# Substitutions in a minibinder against a DUF937 protein

The target is a DUF937 domain-containing protein from Bacteroidota.

Target sequence: MFDEILNIVKSHLGGNPEVADALPQDQAGAVHDEIATHIQDGIKNQAAEEGGIGGLLSSLKDSLTSGSPVTGAIEGGLAATLASKFGLSPAITGAIAGALPGILQKFTNKVNDPDDESITPQSLESSLADKFKTDNK

Starting binder: SSRGWRAFYSGLANGYMEVKRLFESGGDLDHLEQALEALLELLEKRFEEFIKKASPEERKIIEEYAKEMKEALEKLLKMVRERKAAQ

Modelled complex:
Amino acid sequence: MFDEILNIVKSHLGGNPEVADALPQDQAGAVHDEIATHIQDGIKNQAAEEGGIGGLLSSLKDSLTSGSPVTGAIEGGLAATLASKFGLSPAITGAIAGALPGILQKFTNKVNDPDDESITPQSLESSLADKFKTDNK
Amino acid sequence: SSRGWRAFYSGLANGYMEVKRLFESGGDLDHLEQALEALLELLEKRFEEFIKKASPEERKIIEEYAKEMKEALEKLLKMVRERKAAQ
């Protein structure tokens, strides 16, 4: 799951000149990792709140807008962390926060695409099983 | 939906708390100032978006949350700027 999210983050932000041109080359990898970490944590937390994959997929569909629960839950903490850890300007952290709906849309499209074997509802459910895992099982 | 703006103000509060923690622990004041400016800009942008779609009842609640968050962020930003000026 993390690697798929990271690949989407790199591709989506790499296609955004405002972000891609503003990230120093020596920080870009660490910034992408931080964004992917926040997105993965937001997805896992939403799945835990919804009790499984069905609720998660519904919440990811709502990510198409800035008003979605997953986008809203992620963007403030992400903006604060990017600015405080990497010194990124409000313009850049705002652009990255504004990119979250598009990144989540690409993730949702991959999960629901029957021809995309890199991530599927089944593999996502397996990745989330570790979050709900108990000892001995 | 109502869950969207509620999640936003909750997540923004988490961002505020992180910056406050770093301020109290001696974090980089220039970075903290930039963080608070980013959070204030996000607050204003999302407020405009939420109000356009809000019911009358939701509008009152959103205005209250936005006012409270703005006051907290501006107060912390003032504290950061004052500490910077004292150095």
């Amino acid at each position: 799951m993390f690697d798929e999210i990271l690949n989407i983050v790199k591709s989506h932000l790499g296609g955004n000149p405002e972000v891609a041109d503003a990230l120093p080359q020596d920080q870009a990898g660490a910034v992408h990792d931080e964004i992917a970490t926040h997105i993965q944590d937001g997805i896992k937390n939403q799945a835990a709140e919804e009790g499984g994959i069905g609720g998660l997929l519904s919440s990811l569909k709502d990510s198409l807008t800035s008003g979605s629960p997953v986008t809203g839950a992620i963007e403030g903490g992400l903006a604060a962390t990017l600015a405080s850890k990497f010194g990124l300007s409000p313009a850049i952290t705002g652009a990255i926060a504004g990119a979250l709906p598009g990144i989540l849309q690409k993730f949702t499209n991959k999960v629901n695409d029957p021809d995309d074997e890199s991530i599927t509802p089944q593999s996502l459910e397996s990745s989330l099983a570790d979050k709900f895992k108990t000892d001995n099982k | 939906s109502s869950r969207g703006w509620r999640a936003f103000y909750s997540g923004l509060a988490n961002g505020y708390m992180e910056v406050k923690r770093l301020f109290e622990s001696g974090g980089d004041l220039d970075h903290l100032e930039q963080a608070l400016e980013a959070l204030l800009e996000l607050l204003e942008k999302r407020f405009e978006e939420f109000i356009k779609k809000a019911s009358p009842e939701e509008r009152k609640i959103i205005e209250e949350y936005a006012k409270e968050m703005k006051e907290a962020l501006e107060k912390l930003l003032k504290m950061v700027r004052e500490r910077k000026a004292a150095q």

Every structure and binding effect described here is computed, not measured.

## 1. What does L22E + H31F do?

Predicted binding is much weaker than for the starting design, which remains the reference (the best design so far). On the binder's second helix, His31 hydrogen-bonds to the backbone of target Ser84. Phenylalanine lies along target Ser84 through Gly87 but cannot make that bond. On the first helix, Leu22 grazes the same serine, while glutamate makes no lasting contact. Either change could be responsible.

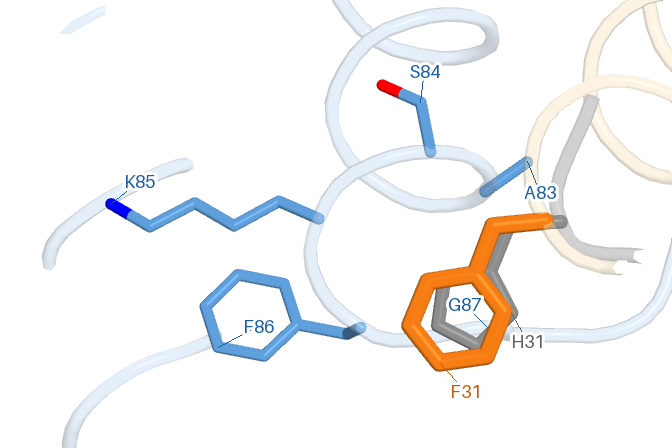
H31F beside target Ala83 through Gly87, with the old side chain gray, the new one orange and target residues blue. Dashes in these pictures mark polar contacts in a single prediction; the text goes by what most predictions agree on, which may be fewer bonds.

## 2. How does S10R fare?

Predicted binding is stronger, and this design becomes the reference. Ser10, on the binder's first helix, has no stable contact with the target. The longer, positively charged arginine forms a salt bridge with target Glu49, which probably explains the gain.

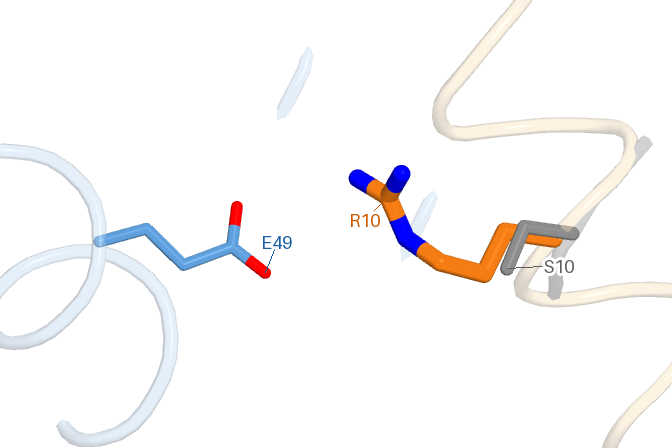
S10R with target Glu49.

## 3. What comes of G4I + E49V?

The calculation strongly disfavors the pair. Isoleucine rests against target Pro69, which binder Gly4 only brushes, but valine gives up the hydrogen bond from the binder's Glu49 to target Ser66. Elsewhere, binder Gly11 and Glu18 gain hydrogen bonds to target Gly77 and Thr81, while binder Arg46 stops resting on Ser66. Losing the hold on that loop may outweigh the additions, though the isoleucine's bulk could also matter.

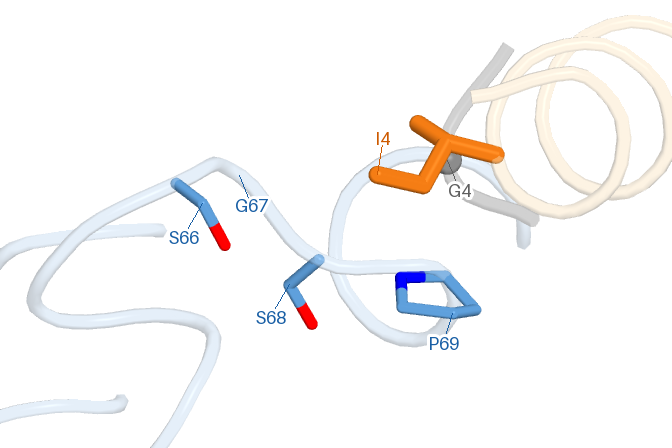
G4I near target Ser66 through Pro69.

## 4. What about R10Q + Q34D?

Together they are expected to hurt badly. Neutral glutamine at binder position 10 loses the salt bridge to target Glu49, a likely part of the cost. On the second helix, Asp34 only skims the region around target Gly87 and Pro90, much as Gln34 does, so its share is unclear.

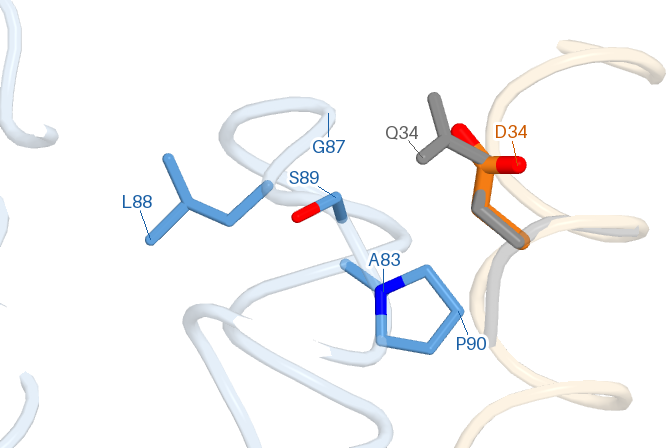
Q34D near target Ala83 and Gly87 through Pro90.

## 5. Where does R10S + A38Y lead?

This design is less likely to bind, by the model. Serine again removes the salt bridge to target Glu49. Binder Ala38 sits against target Pro90, and tyrosine extends that contact to Ala79, Thr93 and Gly94. Binder Leu22 and Ala35 settle against target Ser84, but His31 loses its hydrogen bond there and Arg46 its contact with target Ser66. The wider contact apparently fails to repay these losses.

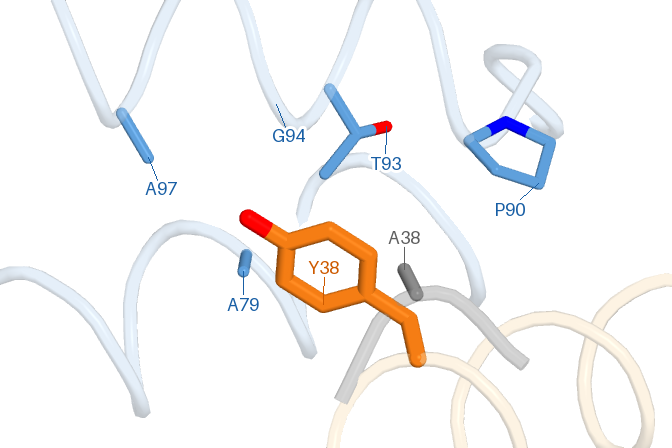
A38Y with target Ala79, Pro90, Thr93, Gly94 and Ala97.

## 6. What does G4A do by itself?

It is predicted to be tolerated, with no clear gain, so the reference keeps Gly4. The added methyl group meets target Pro69. As in trial 3, binder Gly11 gains a backbone hydrogen bond to target Gly77 and binder Arg46 loses contact with Ser66. Those shifts alone therefore seem unlikely to explain the earlier drop.

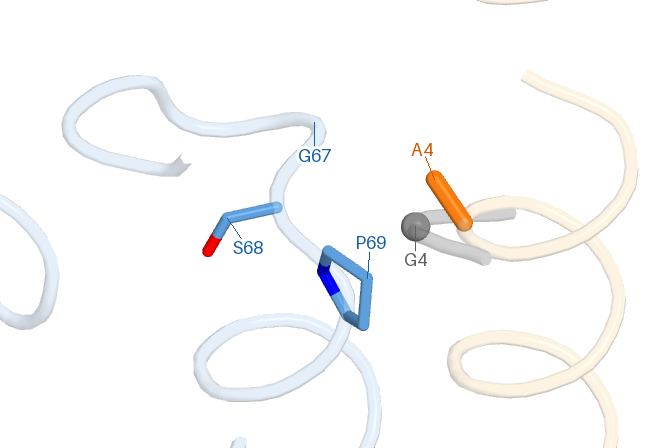
G4A beside target Gly67, Ser68 and Pro69.

## 7. How does A35G + F50L turn out?

The binder is far less likely to bind, by the model, which cannot place it reliably. In the reference, binder Ala35 lightly touches target Ala80, Ala83 and Ser84, and binder Phe50 grazes Gly67. Glycine may destabilize the second helix, or leucine may support the fold less well, but these slight contacts do not settle the cause.

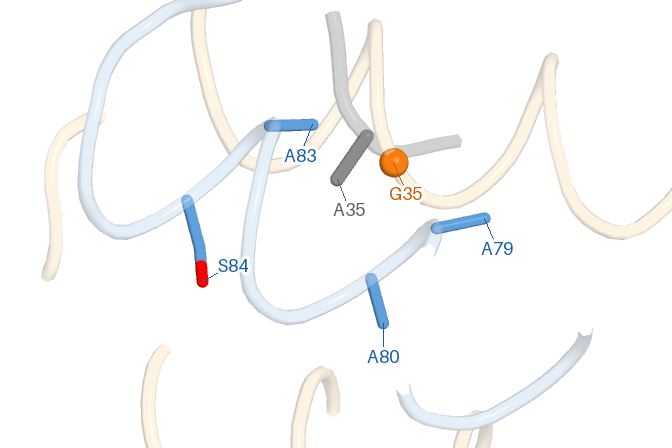
A35G facing target Ala79, Ala80, Ala83 and Ser84.

## 8. What happens with F8M + L42W?

The pair is predicted to be very damaging and leaves no dependable binding arrangement. Binder Phe8 and Leu42, one from each interface helix, both lean on target Glu75. Flexible methionine and bulky tryptophan may spoil that shared fit, although their effects cannot be separated.

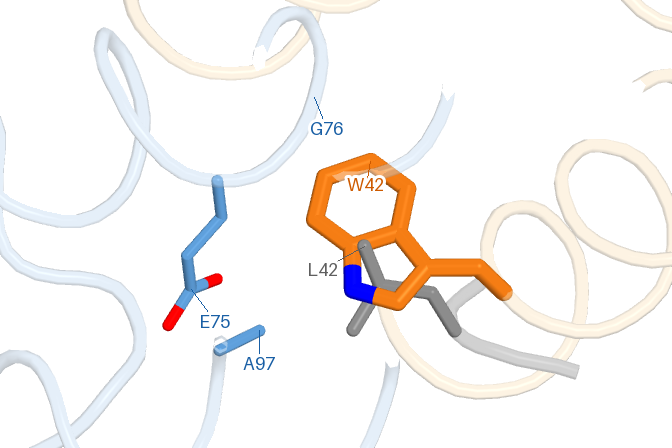
L42W near target Glu75, Gly76 and Ala97.

## 9. And F8H?

Predicted binding is weaker. Histidine at binder position 8 hydrogen-bonds to target Glu75, replacing the phenylalanine's packing. Glutamate has a nonpolar stem as well as a charged tip, and covering it with a hydrophobic ring may be worth more than a bond that competes with water.

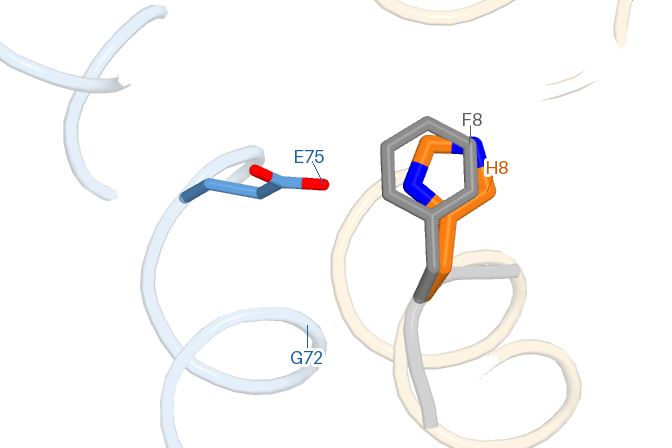
F8H with target Gly72 and Glu75.

## 10. What is the effect of L39F?

The calculation strongly disfavors it and finds no convincing placement for the binder. Binder Leu39 fits against target Gly76 and Ala80, whose small size lets a neighboring helix come close. A rigid aromatic ring probably does not fit that space.

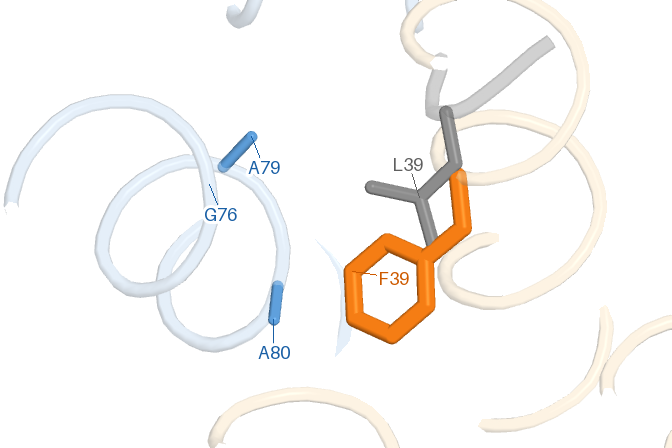
L39F opposite target Gly76, Ala79 and Ala80.

## 11. What does Q34K + E41Q do?

The pair is predicted to be advantageous and joins Arg10 in the new reference. Where binder Gln34 makes only glancing contact, lysine hydrogen-bonds to the backbone of target Gly87 and lies against Gly87 and Pro90. Its long chain and amino tip suit both roles. Binder Gln41 remains at the fringe near target Pro90, like the glutamate it replaces. The contacts point toward lysine, but neither substitution is tested alone.

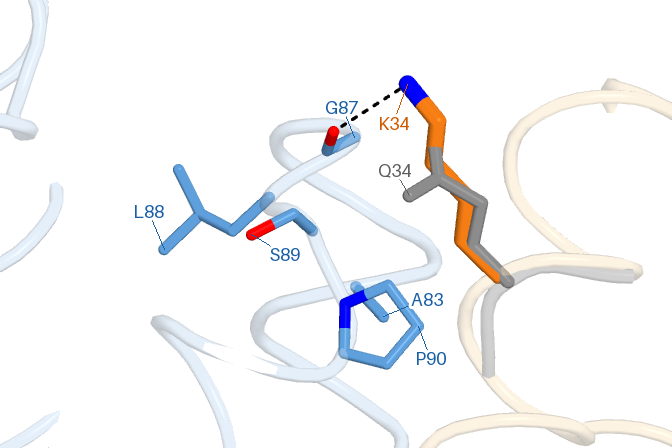
Q34K with target Ala83 and Gly87 through Pro90.

## 12. How does L12Y + A38Y fare?

Predicted binding is far weaker. Binder Tyr12 only brushes target Gly76, as leucine does. Tyr38 again reaches target Ala79 and Gly94, beyond the alanine's contacts with Pro90 and Thr93. Meanwhile, binder Lys34 loses its hold on target Gly87, and binder Glu49 its hydrogen bond to Ser66. Both Tyr38 designs lose hydrogen bonds elsewhere, suggesting that the ring shifts the binder, though each carries a second substitution.

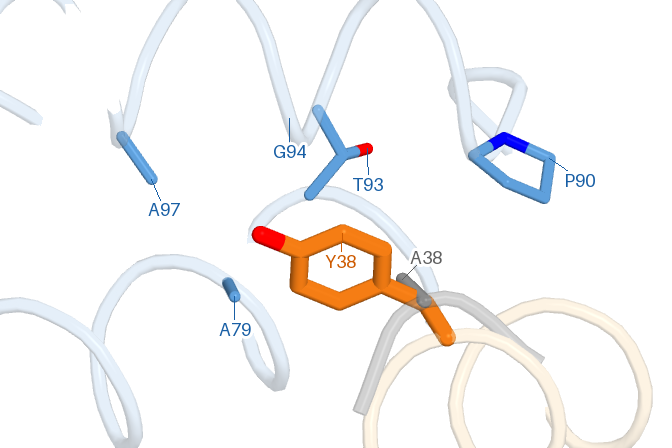
A38Y among target Ala79, Pro90, Thr93, Gly94 and Ala97.

## 13. What comes of H31N?

Predicted binding is essentially unchanged, and the reference keeps His31. Asparagine preserves the hydrogen bond to the backbone of target Ser84 while giving up contact with Gly87. Taken with trial 1, this suggests that a hydrogen-bond donor matters more here than a ring.

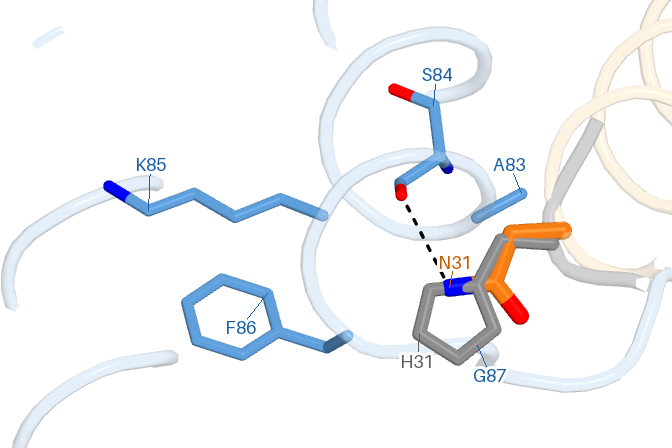
H31N beside target Ala83 through Gly87.

## 14. What about F47K?

The calculation is neutral, so the substitution is not kept. Neither side chain at this second-helix position steadily touches the target. Elsewhere, binder Phe8, Gly11 and Arg46 gain contacts with target Gly72, Gly77 and Glu75, respectively, while binder Ala7 loses target Ala73, to no clear net effect.

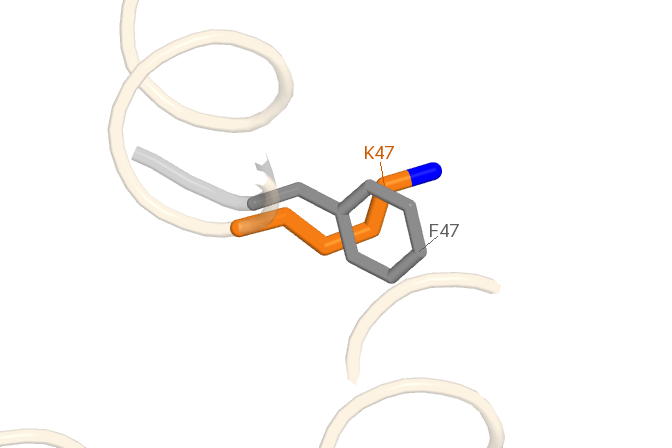
F47K, with no target residue close enough to draw.

## 15. What does E48K do?

The charge reversal is expected neither to help nor to hurt, and the reference stands. Binder position 48 makes no lasting target contact with either residue, which plausibly explains the indifference.

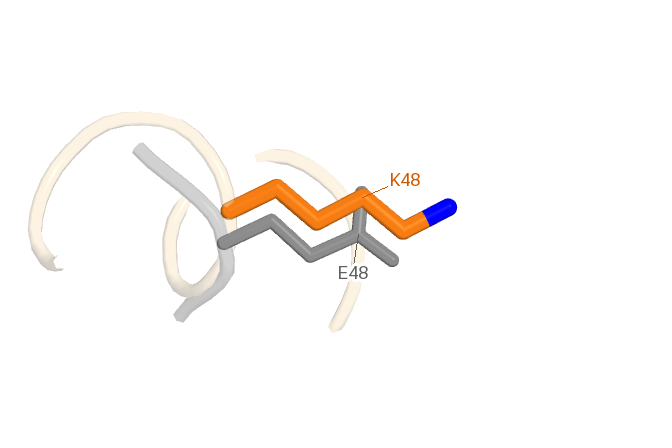
E48K, with no target residue in drawing range.

## 16. How does L39I turn out?

It is predicted to be severely damaging, with no reliable placement of the binder. Isoleucine matches leucine in size but branches closer to the backbone. Since phenylalanine also fares badly, the surface at target Gly76 and Ala80 seems to call for leucine's particular shape.

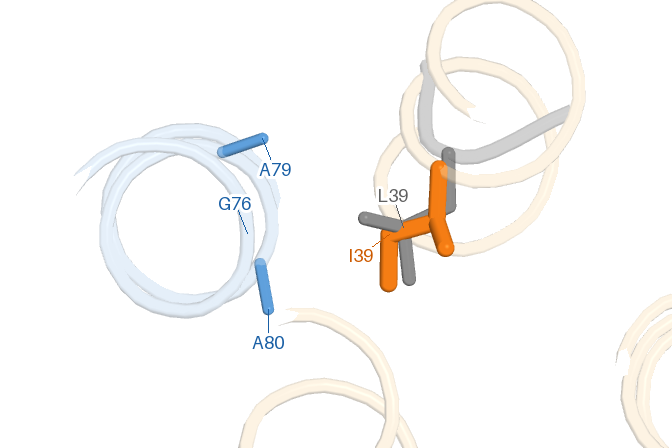
L39I facing target Gly76, Ala79 and Ala80.

## 17. What happens with A7V + E37L?

Predicted binding is much weaker. Binder Val7 touches target Pro69 and Ala73 just as alanine does, and binder Leu37 grazes Pro90 just as glutamate does. The contacts do not explain the drop.

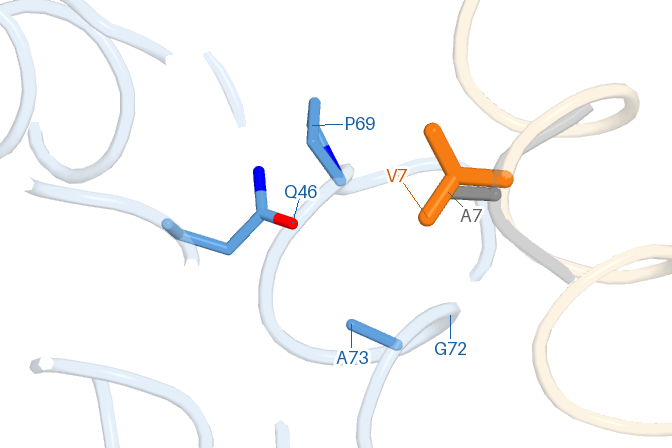
A7V near target Gln46, Pro69, Gly72 and Ala73.

## What does this target want from a binder?

The best design comes from trial 11 and carries S10R + Q34K + E41Q. Its interface is modelled with confidence, and its predicted binding is stronger than the starting design's.

Final binder: SSRGWRAFYRGLANGYMEVKRLFESGGDLDHLEKALEALLQLLEKRFEEFIKKASPEERKIIEEYAKEMKEALEKLLKMVRERKAAQ

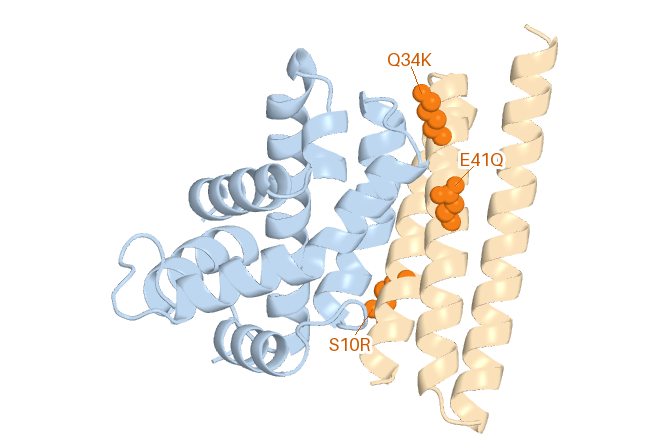
The final complex, with the target pale blue, the binder pale orange and side chains that differ from the start as orange spheres.

The predictions favor a closely fitted, nonpolar center. The clearest preferences are for binder Leu39 against target Gly76 and Ala80, and Phe8 against target Glu75, where binder Leu42 also rests. Small alanines at binder positions 7 and 38 meet target Pro69 and Pro90, although the evidence for keeping them comes from paired substitutions.

Around that center, the calculation favors polar side chains that reach a specific partner. These are arginine at binder position 10 for target Glu49, histidine or asparagine at 31 for the Ser84 backbone, and probably lysine at 34 for the Gly87 backbone. The best design also retains salt bridges from binder Arg3 and Arg46 to target Glu50 and Glu75, and the hydrogen bond from binder Glu49 to target Ser66.

The predictions argue against reshaping Leu39, making position 8 polar, or adding bulky contacts at the expense of these hydrogen bonds. Lysine at position 47 or 48, away from the target, is tolerated by the model but offers no clear benefit.